Student: The target is a ricin B lectin domain-containing protein from Mycena.

Target sequence: MAEPIYENGPEGESPIFKGFTPLPPGTYTIWSQKYQGIVVDIAGAQPNGIIQGFSSNNTIAQKWTLTAQGEGEGEYVTWEAVPLKAYIYNRDNIWGGAIVGNFPVGSTWQVNMLSPTTATIGVKGSNLLWTLTSGSPGTPIVLQNANGDPNQVWTFTQAK

Starting minibinder: SIEEIVKSYGFEFISQELEEKDGILYLLVIFKAKNGIEYEYLAEAENEEELKELLIEWMDYISQ

The predicted pose of the binder on its target:
Amino acid sequence: MAEPIYENGPEGESPIFKGFTPLPPGTYTIWSQKYQGIVVDIAGAQPNGIIQGFSSNNTIAQKWTLTAQGEGEGEYVTWEAVPLKAYIYNRDNIWGGAIVGNFPVGSTWQVNMLSPTTATIGVKGSNLLWTLTSGSPGTPIVLQNANGDPNQVWTFTQAK
Amino acid sequence: SIEEIVKSYGFEFISQELEEKDGILYLLVIFKAKNGIEYEYLAEAENEEELKELLIEWMDYISQ
Repeated sequence: MAEPIYENGPEGESPIFKGFTPLPPGTYTIWSQKYQGIVVDIAGAQPNGIIQGFSSNNTIAQKWTLTAQGEGEGEYVTWEAVPLKAYIYNRDNIWGGAIVGNFPVGSTWQVNMLSPTTATIGVKGSNLLWTLTSGSPGTPIVLQNANGDPNQVWTFTQAK
Repeated sequence: SIEEIVKSYGFEFISQELEEKDGILYLLVIFKAKNGIEYEYLAEAENEEELKELLIEWMDYISQ
């Protein structure tokens, strides 16, 4: 998971918290913070399926391999369901738009760690975040402006 | 054991939770470095040996 970062403060003062390291490369299950038991899933386990919230079922449609984009810049990443050859992709960067699987090109996503295990995920250089508007299985994950709601917060568990 | 792995990297073991649901084990480990920094690690696998492999890989990574 992400590590907390501290720097020395002025002499005689406590260390200054600077945030968290990027999430390390690996394969993850990505859980909704707001909706218990709901994970990031690719519909129908299809390479071009809609990316959705779905009940956890431990299938390859729910395991996402994180790859850092750029040296030392681990906050910018791709997500791939490797056995399916499906990257998470935002074709149009449209507010309210669903995100989809795509191959061989994936979108670069910005992961901003909020704690060792939680983050927002969004469009690089944008206020648009992955948003899950309902816990009903099959609900598309859509891009919406940051709103401070847990429906834009994700928890990561490392998986084989 | 999970505790022994954590201690072998020079960290202070604080706690673990291990739950099983539908044949999958879910592990939470909380541990602390000597400088007082706390770490949280979440993993899932079909068995404890795989969880230990994931933990070792993670701890190798953060110890670089």

Tutor: Every structure and binding effect here is a computed prediction, presumably a reasonable guess, but never a measurement.

Student: What happens on changing the binder's glutamate 44 to aspartate, tryptophan 58 to valine and tyrosine 61 to alanine?

Tutor: Glu44, on the binder's third strand, hydrogen-bonds to target Thr29 and Thr157, forms a salt bridge with Lys63 and pairs backbones with Gln158. On the binder's second helix, Trp58 touches target Met1, and Tyr61 meets target Pro24 and Pro25. Computed binding goes down sharply, leaving no reliable placement. Aspartate may be too short to reach glutamate's partners, though any of the swaps could be responsible.

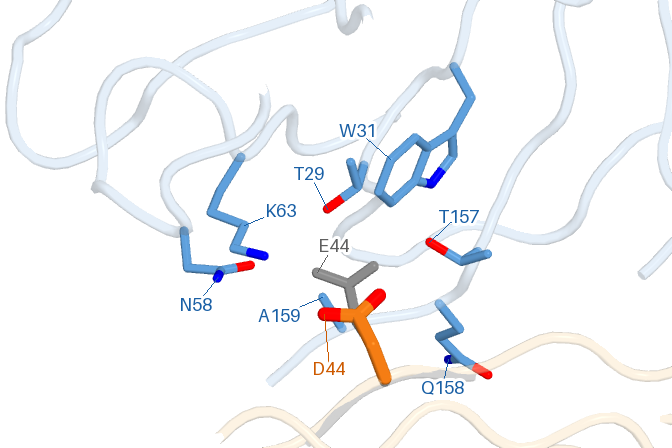
Glutamate 44 to aspartate is overlaid on the earlier pose, with the old side chain gray, the new one orange, and target residues including Thr29, Lys63 and Thr157 blue. These views use one predicted model apiece and draw its polar contacts as dashes; the text goes by what most predictions agree on, which may be fewer bonds.

Student: What about glutamate 40 to lysine with leucine 54 to isoleucine?

Tutor: Glu40, on the third strand, rests against target Pro116, and Leu54, on the second helix, against target Gln158, Ala159 and Lys160. The variant ranks far worse than the start and has no dependable pose. The charge reversal or isoleucine's branching near the helical backbone might explain it.

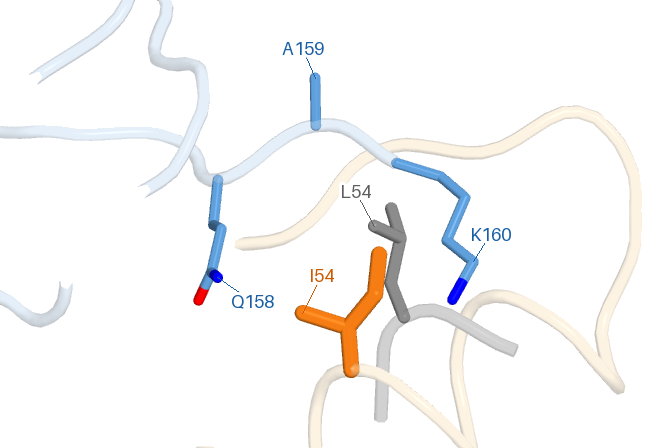
Leucine 54 to isoleucine appears beside target Gln158, Ala159 and Lys160.

Student: And isoleucine 37 to lysine, glutamate 40 to alanine and leucine 42 to glutamine?

Tutor: Along the third strand, Ile37 touches target Pro4 and Tyr6, Glu40 meets target Pro116, and Leu42 lies against target Thr117 and Thr157 while pairing backbones with Gln158. This variant ranks better and becomes the current lead.

Gln42 keeps leucine's contacts and adds hydrogen bonds to target Thr155 and the Phe156 backbone. Lys37 reaches target Phe17 and the Gly19 backbone, Ala40 only grazes the target, and binder Tyr39 and Trp58 leave the target's N-terminus. Glutamine's amide plausibly suits this polar strand, but the credit cannot be divided yet.

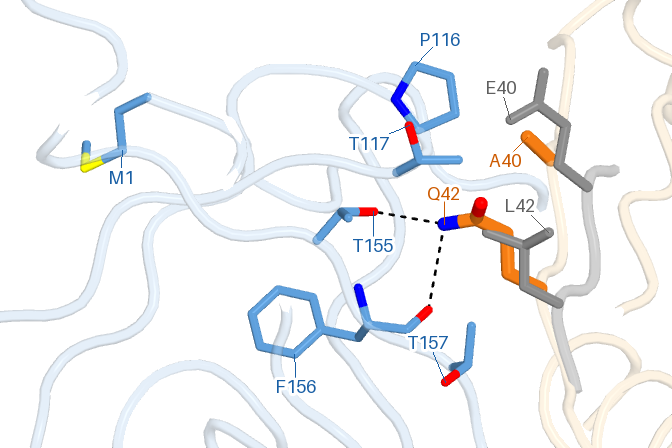
Leucine 42 to glutamine and glutamate 40 to alanine are shown with target Pro116, Thr117, Thr155, Phe156 and Thr157.

Student: How does leucine 54 to alanine fare?

Tutor: Leu54 sits against target residues Gln158 through Lys160. Predicted affinity is much lower than for the current lead, and the binding arrangement becomes uncertain. A methyl group probably cannot fill the space leucine occupies between helix and target.

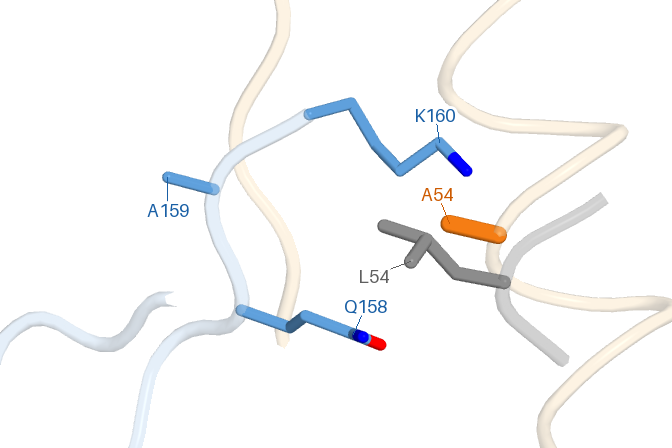
Leucine 54 to alanine faces target Gln158, Ala159 and Lys160.

Student: Suppose the swaps are glutamine 42 to glutamate, glutamate 44 to aspartate and leucine 54 to glutamate?

Tutor: The original residues together hold the target from Thr155 to Lys160. The combination is predicted to be strongly deleterious, with no trustworthy complex. Removing a hydrogen-bond donor, shortening an acid and charging a nonpolar contact could each contribute.

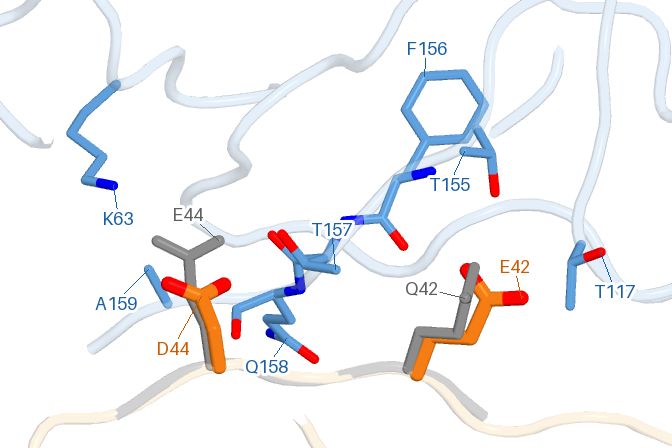
Glutamine 42 to glutamate and glutamate 44 to aspartate are overlaid on the earlier pose near target Lys63, Thr155 and Thr157.

Student: What of glutamate 44 to glutamine, glutamate 50 to glycine and tyrosine 61 to arginine?

Tutor: Glu44 pairs with target Lys63, while on the second helix Glu50 touches target Lys160 and Tyr61 touches target Pro24 and Pro25. Computed binding drops steeply, and no clear pose emerges. Glutamine lacks the charge for a salt bridge, and glycine may loosen the helix, but no swap is isolated.

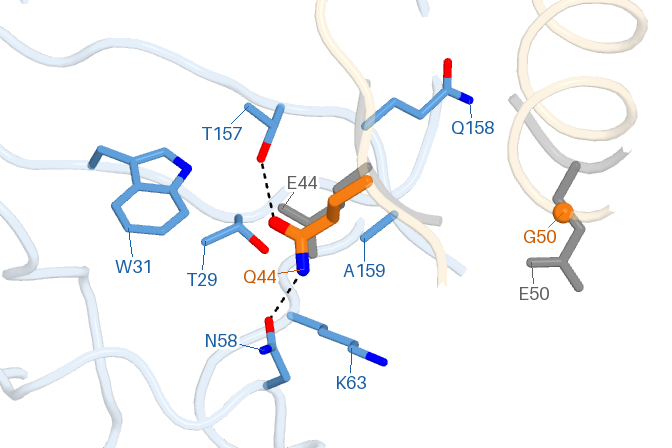
Glutamate 44 to glutamine and glutamate 50 to glycine appear with target Thr29, Lys63, Thr157 and Ala159.

Student: And tyrosine 41 to histidine?

Tutor: Tyr41, on the third strand, leans on target Gln158 and hydrogen-bonds to it. The swap is expected to enhance affinity and joins the current lead. His41 still touches that glutamine but lacks the hydrogen bond, and binder Lys37 loses target Phe17, so the contacts do not explain the gain.

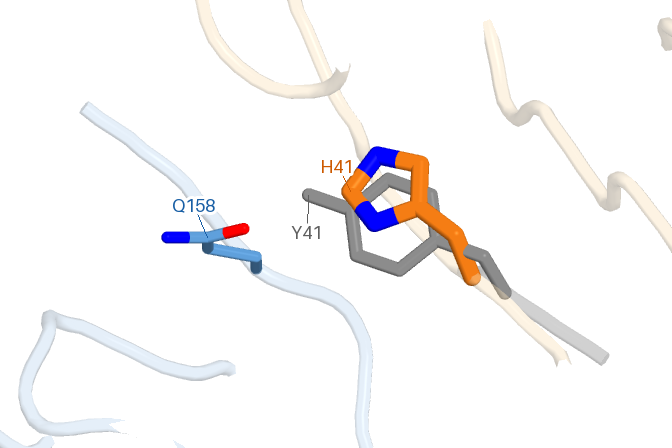
Tyrosine 41 to histidine is shown beside target Gln158.

Student: What comes of tyrosine 26 to leucine, asparagine 35 to tyrosine and glutamate 44 to valine?

Tutor: Tyr26, on the second strand, lies against target Trp31. The binder's loop residue Asn35 has no lasting target contact, and Glu44 engages target Thr29, Lys63 and Thr157. This variant ranks far worse and cannot be placed reliably. Valine offers none of glutamate's polar side-chain bonds, though losing the aromatic contact may matter too.

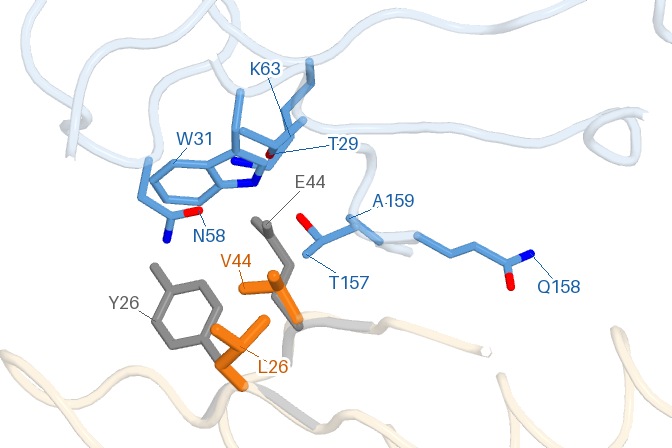
Glutamate 44 to valine and tyrosine 26 to leucine are overlaid on the earlier pose near target Thr29, Trp31 and Lys63.

Student: How about histidine 41 to phenylalanine?

Tutor: His41 rests against target Gln158. Predicted affinity is far lower, and Phe41 only brushes that residue. Both histidine and tyrosine have polar groups that phenylalanine lacks, which suggests that a ring beside this target amide needs some polarity.

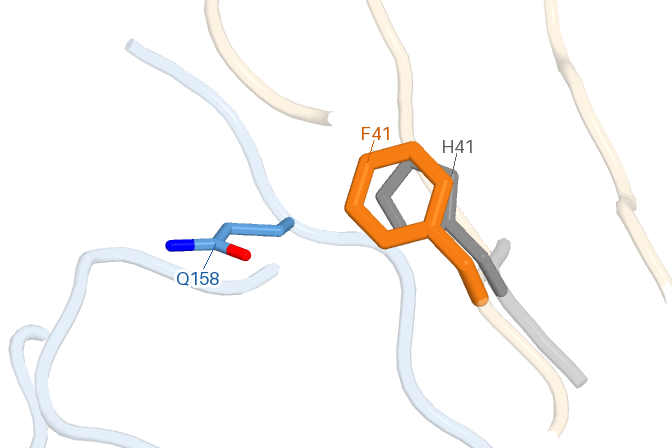
Histidine 41 to phenylalanine appears next to target Gln158.

Student: And leucine 54 to glutamate on its own?

Tutor: Leu54 still covers target Gln158, Ala159 and Lys160. The swap is expected to reduce affinity greatly, and the pose is unresolved. Despite the nearby lysine, this spot seems to favor nonpolar bulk over negative charge.

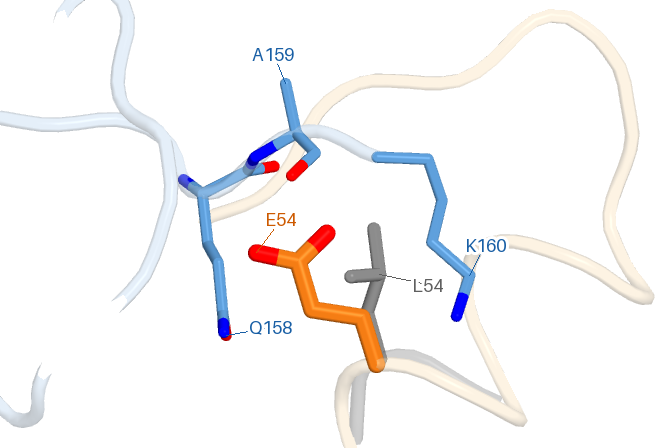
Leucine 54 to glutamate is overlaid on the earlier pose by target Gln158, Ala159 and Lys160.

Student: What does alanine 43 to valine do?

Tutor: Ala43, on the third strand, sits against target Gln158. Computed binding goes down. Val43 makes only glancing contact with target Thr157 and Gln158, although binder His41 gains a hydrogen bond to the latter. The extra bulk may disturb the fit between the strands.

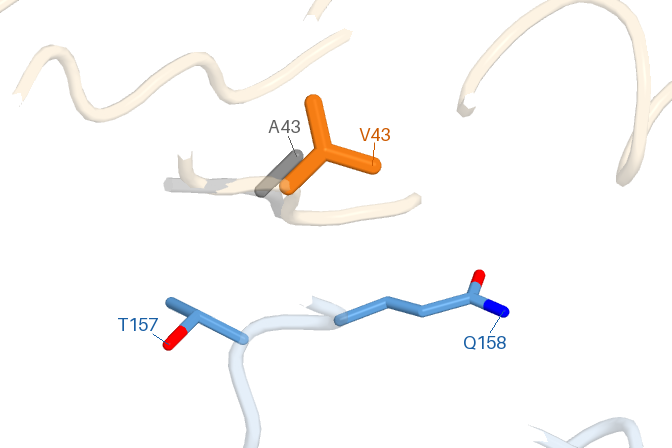
Alanine 43 to valine is shown with target Thr157 and Gln158.

Student: And isoleucine 30 to threonine?

Tutor: Ile30, on the second strand, makes no consistent contact with the target. The swap is predicted to be beneficial and enters the current lead. Thr30 also stays off the target, while binder Trp58 gains contact with target Thr21, so the effect is probably indirect.

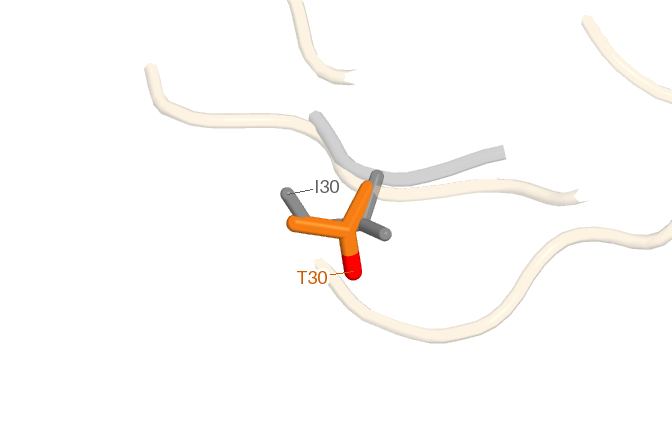
Isoleucine 30 to threonine is shown with no target residue near enough to draw.

Student: What about lysine 37 to glutamate with glutamine 42 to leucine?

Tutor: Lys37 now just skims target Gly19 and Thr21, while Gln42 hydrogen-bonds to target Thr155 and the Phe156 backbone. The variant ranks worse. Leu42 keeps the packing and backbone pairing but loses those side-chain bonds, and Glu37 grazes target Phe17 and Gly19. Binder Tyr61 also trades target Pro22 and Leu23 for Pro25. This fits a useful role for glutamine's amide, without separating it from the charge reversal.

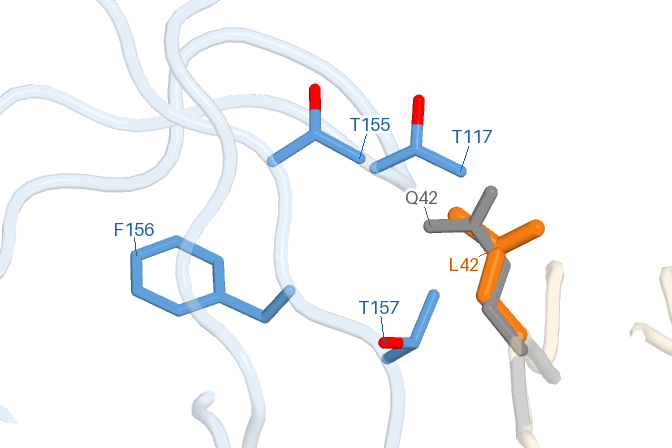
Glutamine 42 to leucine faces target Thr117, Thr155, Phe156 and Thr157.

Student: And alanine 43 to valine with glutamate 44 to asparagine?

Tutor: Ala43 lightly touches target Thr157 and Gln158 in the current lead, and Glu44 bonds to target Thr29, Lys63 and Thr157. Predicted affinity is much lower, with no credible pose. Valine alone costs less in an earlier lead, so the short, uncharged asparagine probably adds to the loss.

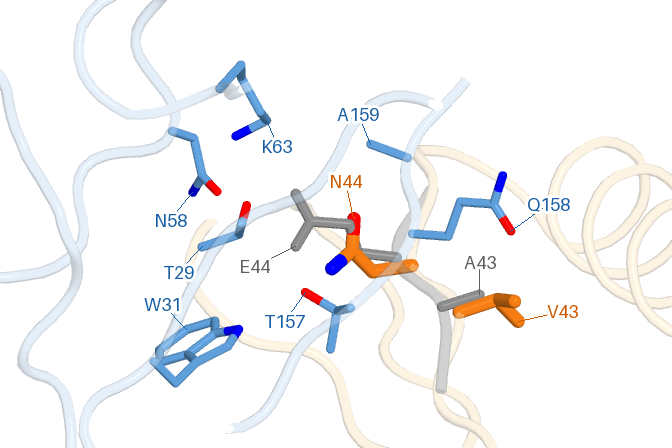
Glutamate 44 to asparagine and alanine 43 to valine are overlaid on the earlier pose near target Lys63, Thr157 and Gln158.

Student: How does alanine 40 to serine fare?

Tutor: Ala40 brushes target Pro116 and Thr117. The swap is predicted to be deleterious. Ser40 makes the same faint contacts, which leave the decline unexplained.

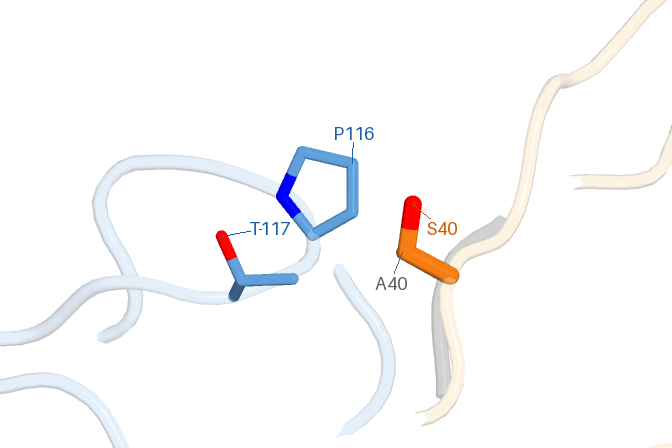
Alanine 40 to serine appears beside target Pro116 and Thr117.

Student: What about tryptophan 58 to tyrosine and isoleucine 62 to valine?

Tutor: On the second helix, Trp58 touches target Thr21 and Pro24, and Ile62 grazes target Thr21. Computed binding goes up, making this the current lead. Tyr58 keeps the proline contact, and Val62 still skims the threonine. Binder Tyr39 now meets target Thr21, and binder His41 hydrogen-bonds to target Gln158. Smaller side chains may let their neighbors settle closer, though neither swap can be credited alone.

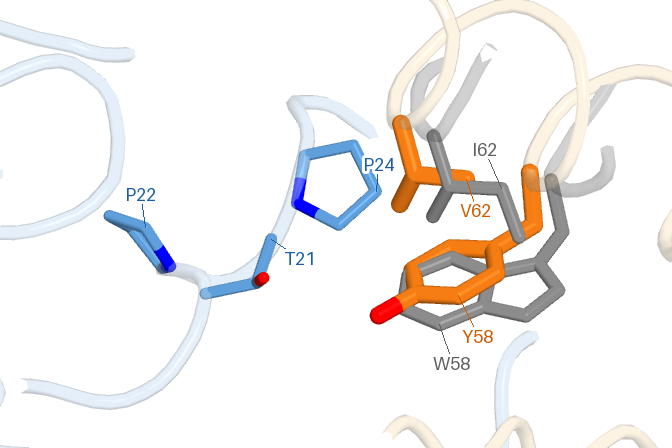
Tryptophan 58 to tyrosine and isoleucine 62 to valine are shown with target Thr21, Pro22 and Pro24.

Student: And glutamine 42 to asparagine?

Tutor: Gln42 lies against target Thr117 and Thr157 and bonds to Thr155 and the Phe156 backbone. The swap is predicted to be neutral, so the current lead stays. Asn42 retains only the contact with target Thr157 and the backbone pairing with Gln158. Glutamine's side-chain hydrogen bonds therefore seem dispensable, and polarity may matter more.

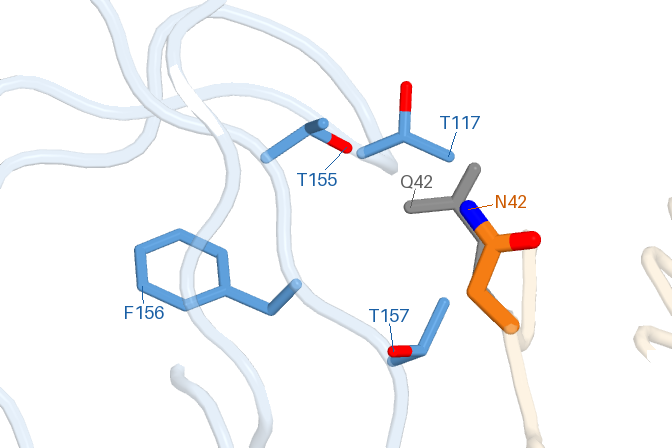
Glutamine 42 to asparagine appears with target Thr117, Thr155, Phe156 and Thr157.

Student: Which design ranks best overall?

Tutor: The one carrying Thr30, Lys37, Ala40, His41, Gln42, Tyr58 and Val62. It ranks far better than the start, and its interface is predicted with confidence.

Its sequence: SIEEIVKSYGFEFISQELEEKDGILYLLVTFKAKNGKEYAHQAEAENEEELKELLIEYMDYVSQ

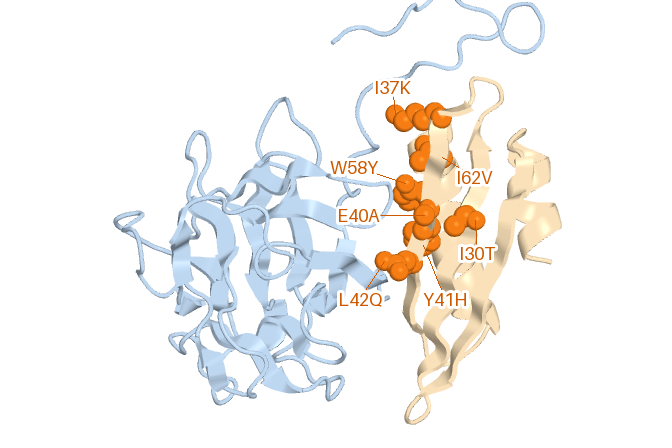
The whole final complex shows the target in pale blue and the binder in pale orange, with side chains that differ from the start as orange spheres.

Student: So what does this target want from a binder?

Tutor: The predictions favor a strand that pairs with the backbone of target Gln158 through binder positions 42 and 44. They favor glutamate at 44, reaching target Thr29, Lys63 and Thr157. Every variant replacing it ranks far worse, although each carries other swaps too. On the helix, they favor leucine at 54 against target Gln158 through Lys160.

Along the binder's strand, the preference is for histidine at 41, an amide at 42 and alanine at 40 and 43. Around that core, the best design sets Tyr26 against target Trp31, Glu50 and Glu53 by target Lys160, and Tyr39, Tyr58 and Tyr61 along the target loop from Thr21 to Pro24, though none of these is tested alone.

The predictions argue against alanine or glutamate at binder position 54, phenylalanine at 41, valine at 43, serine at 40 and, probably, any shortening or neutralizing of Glu44.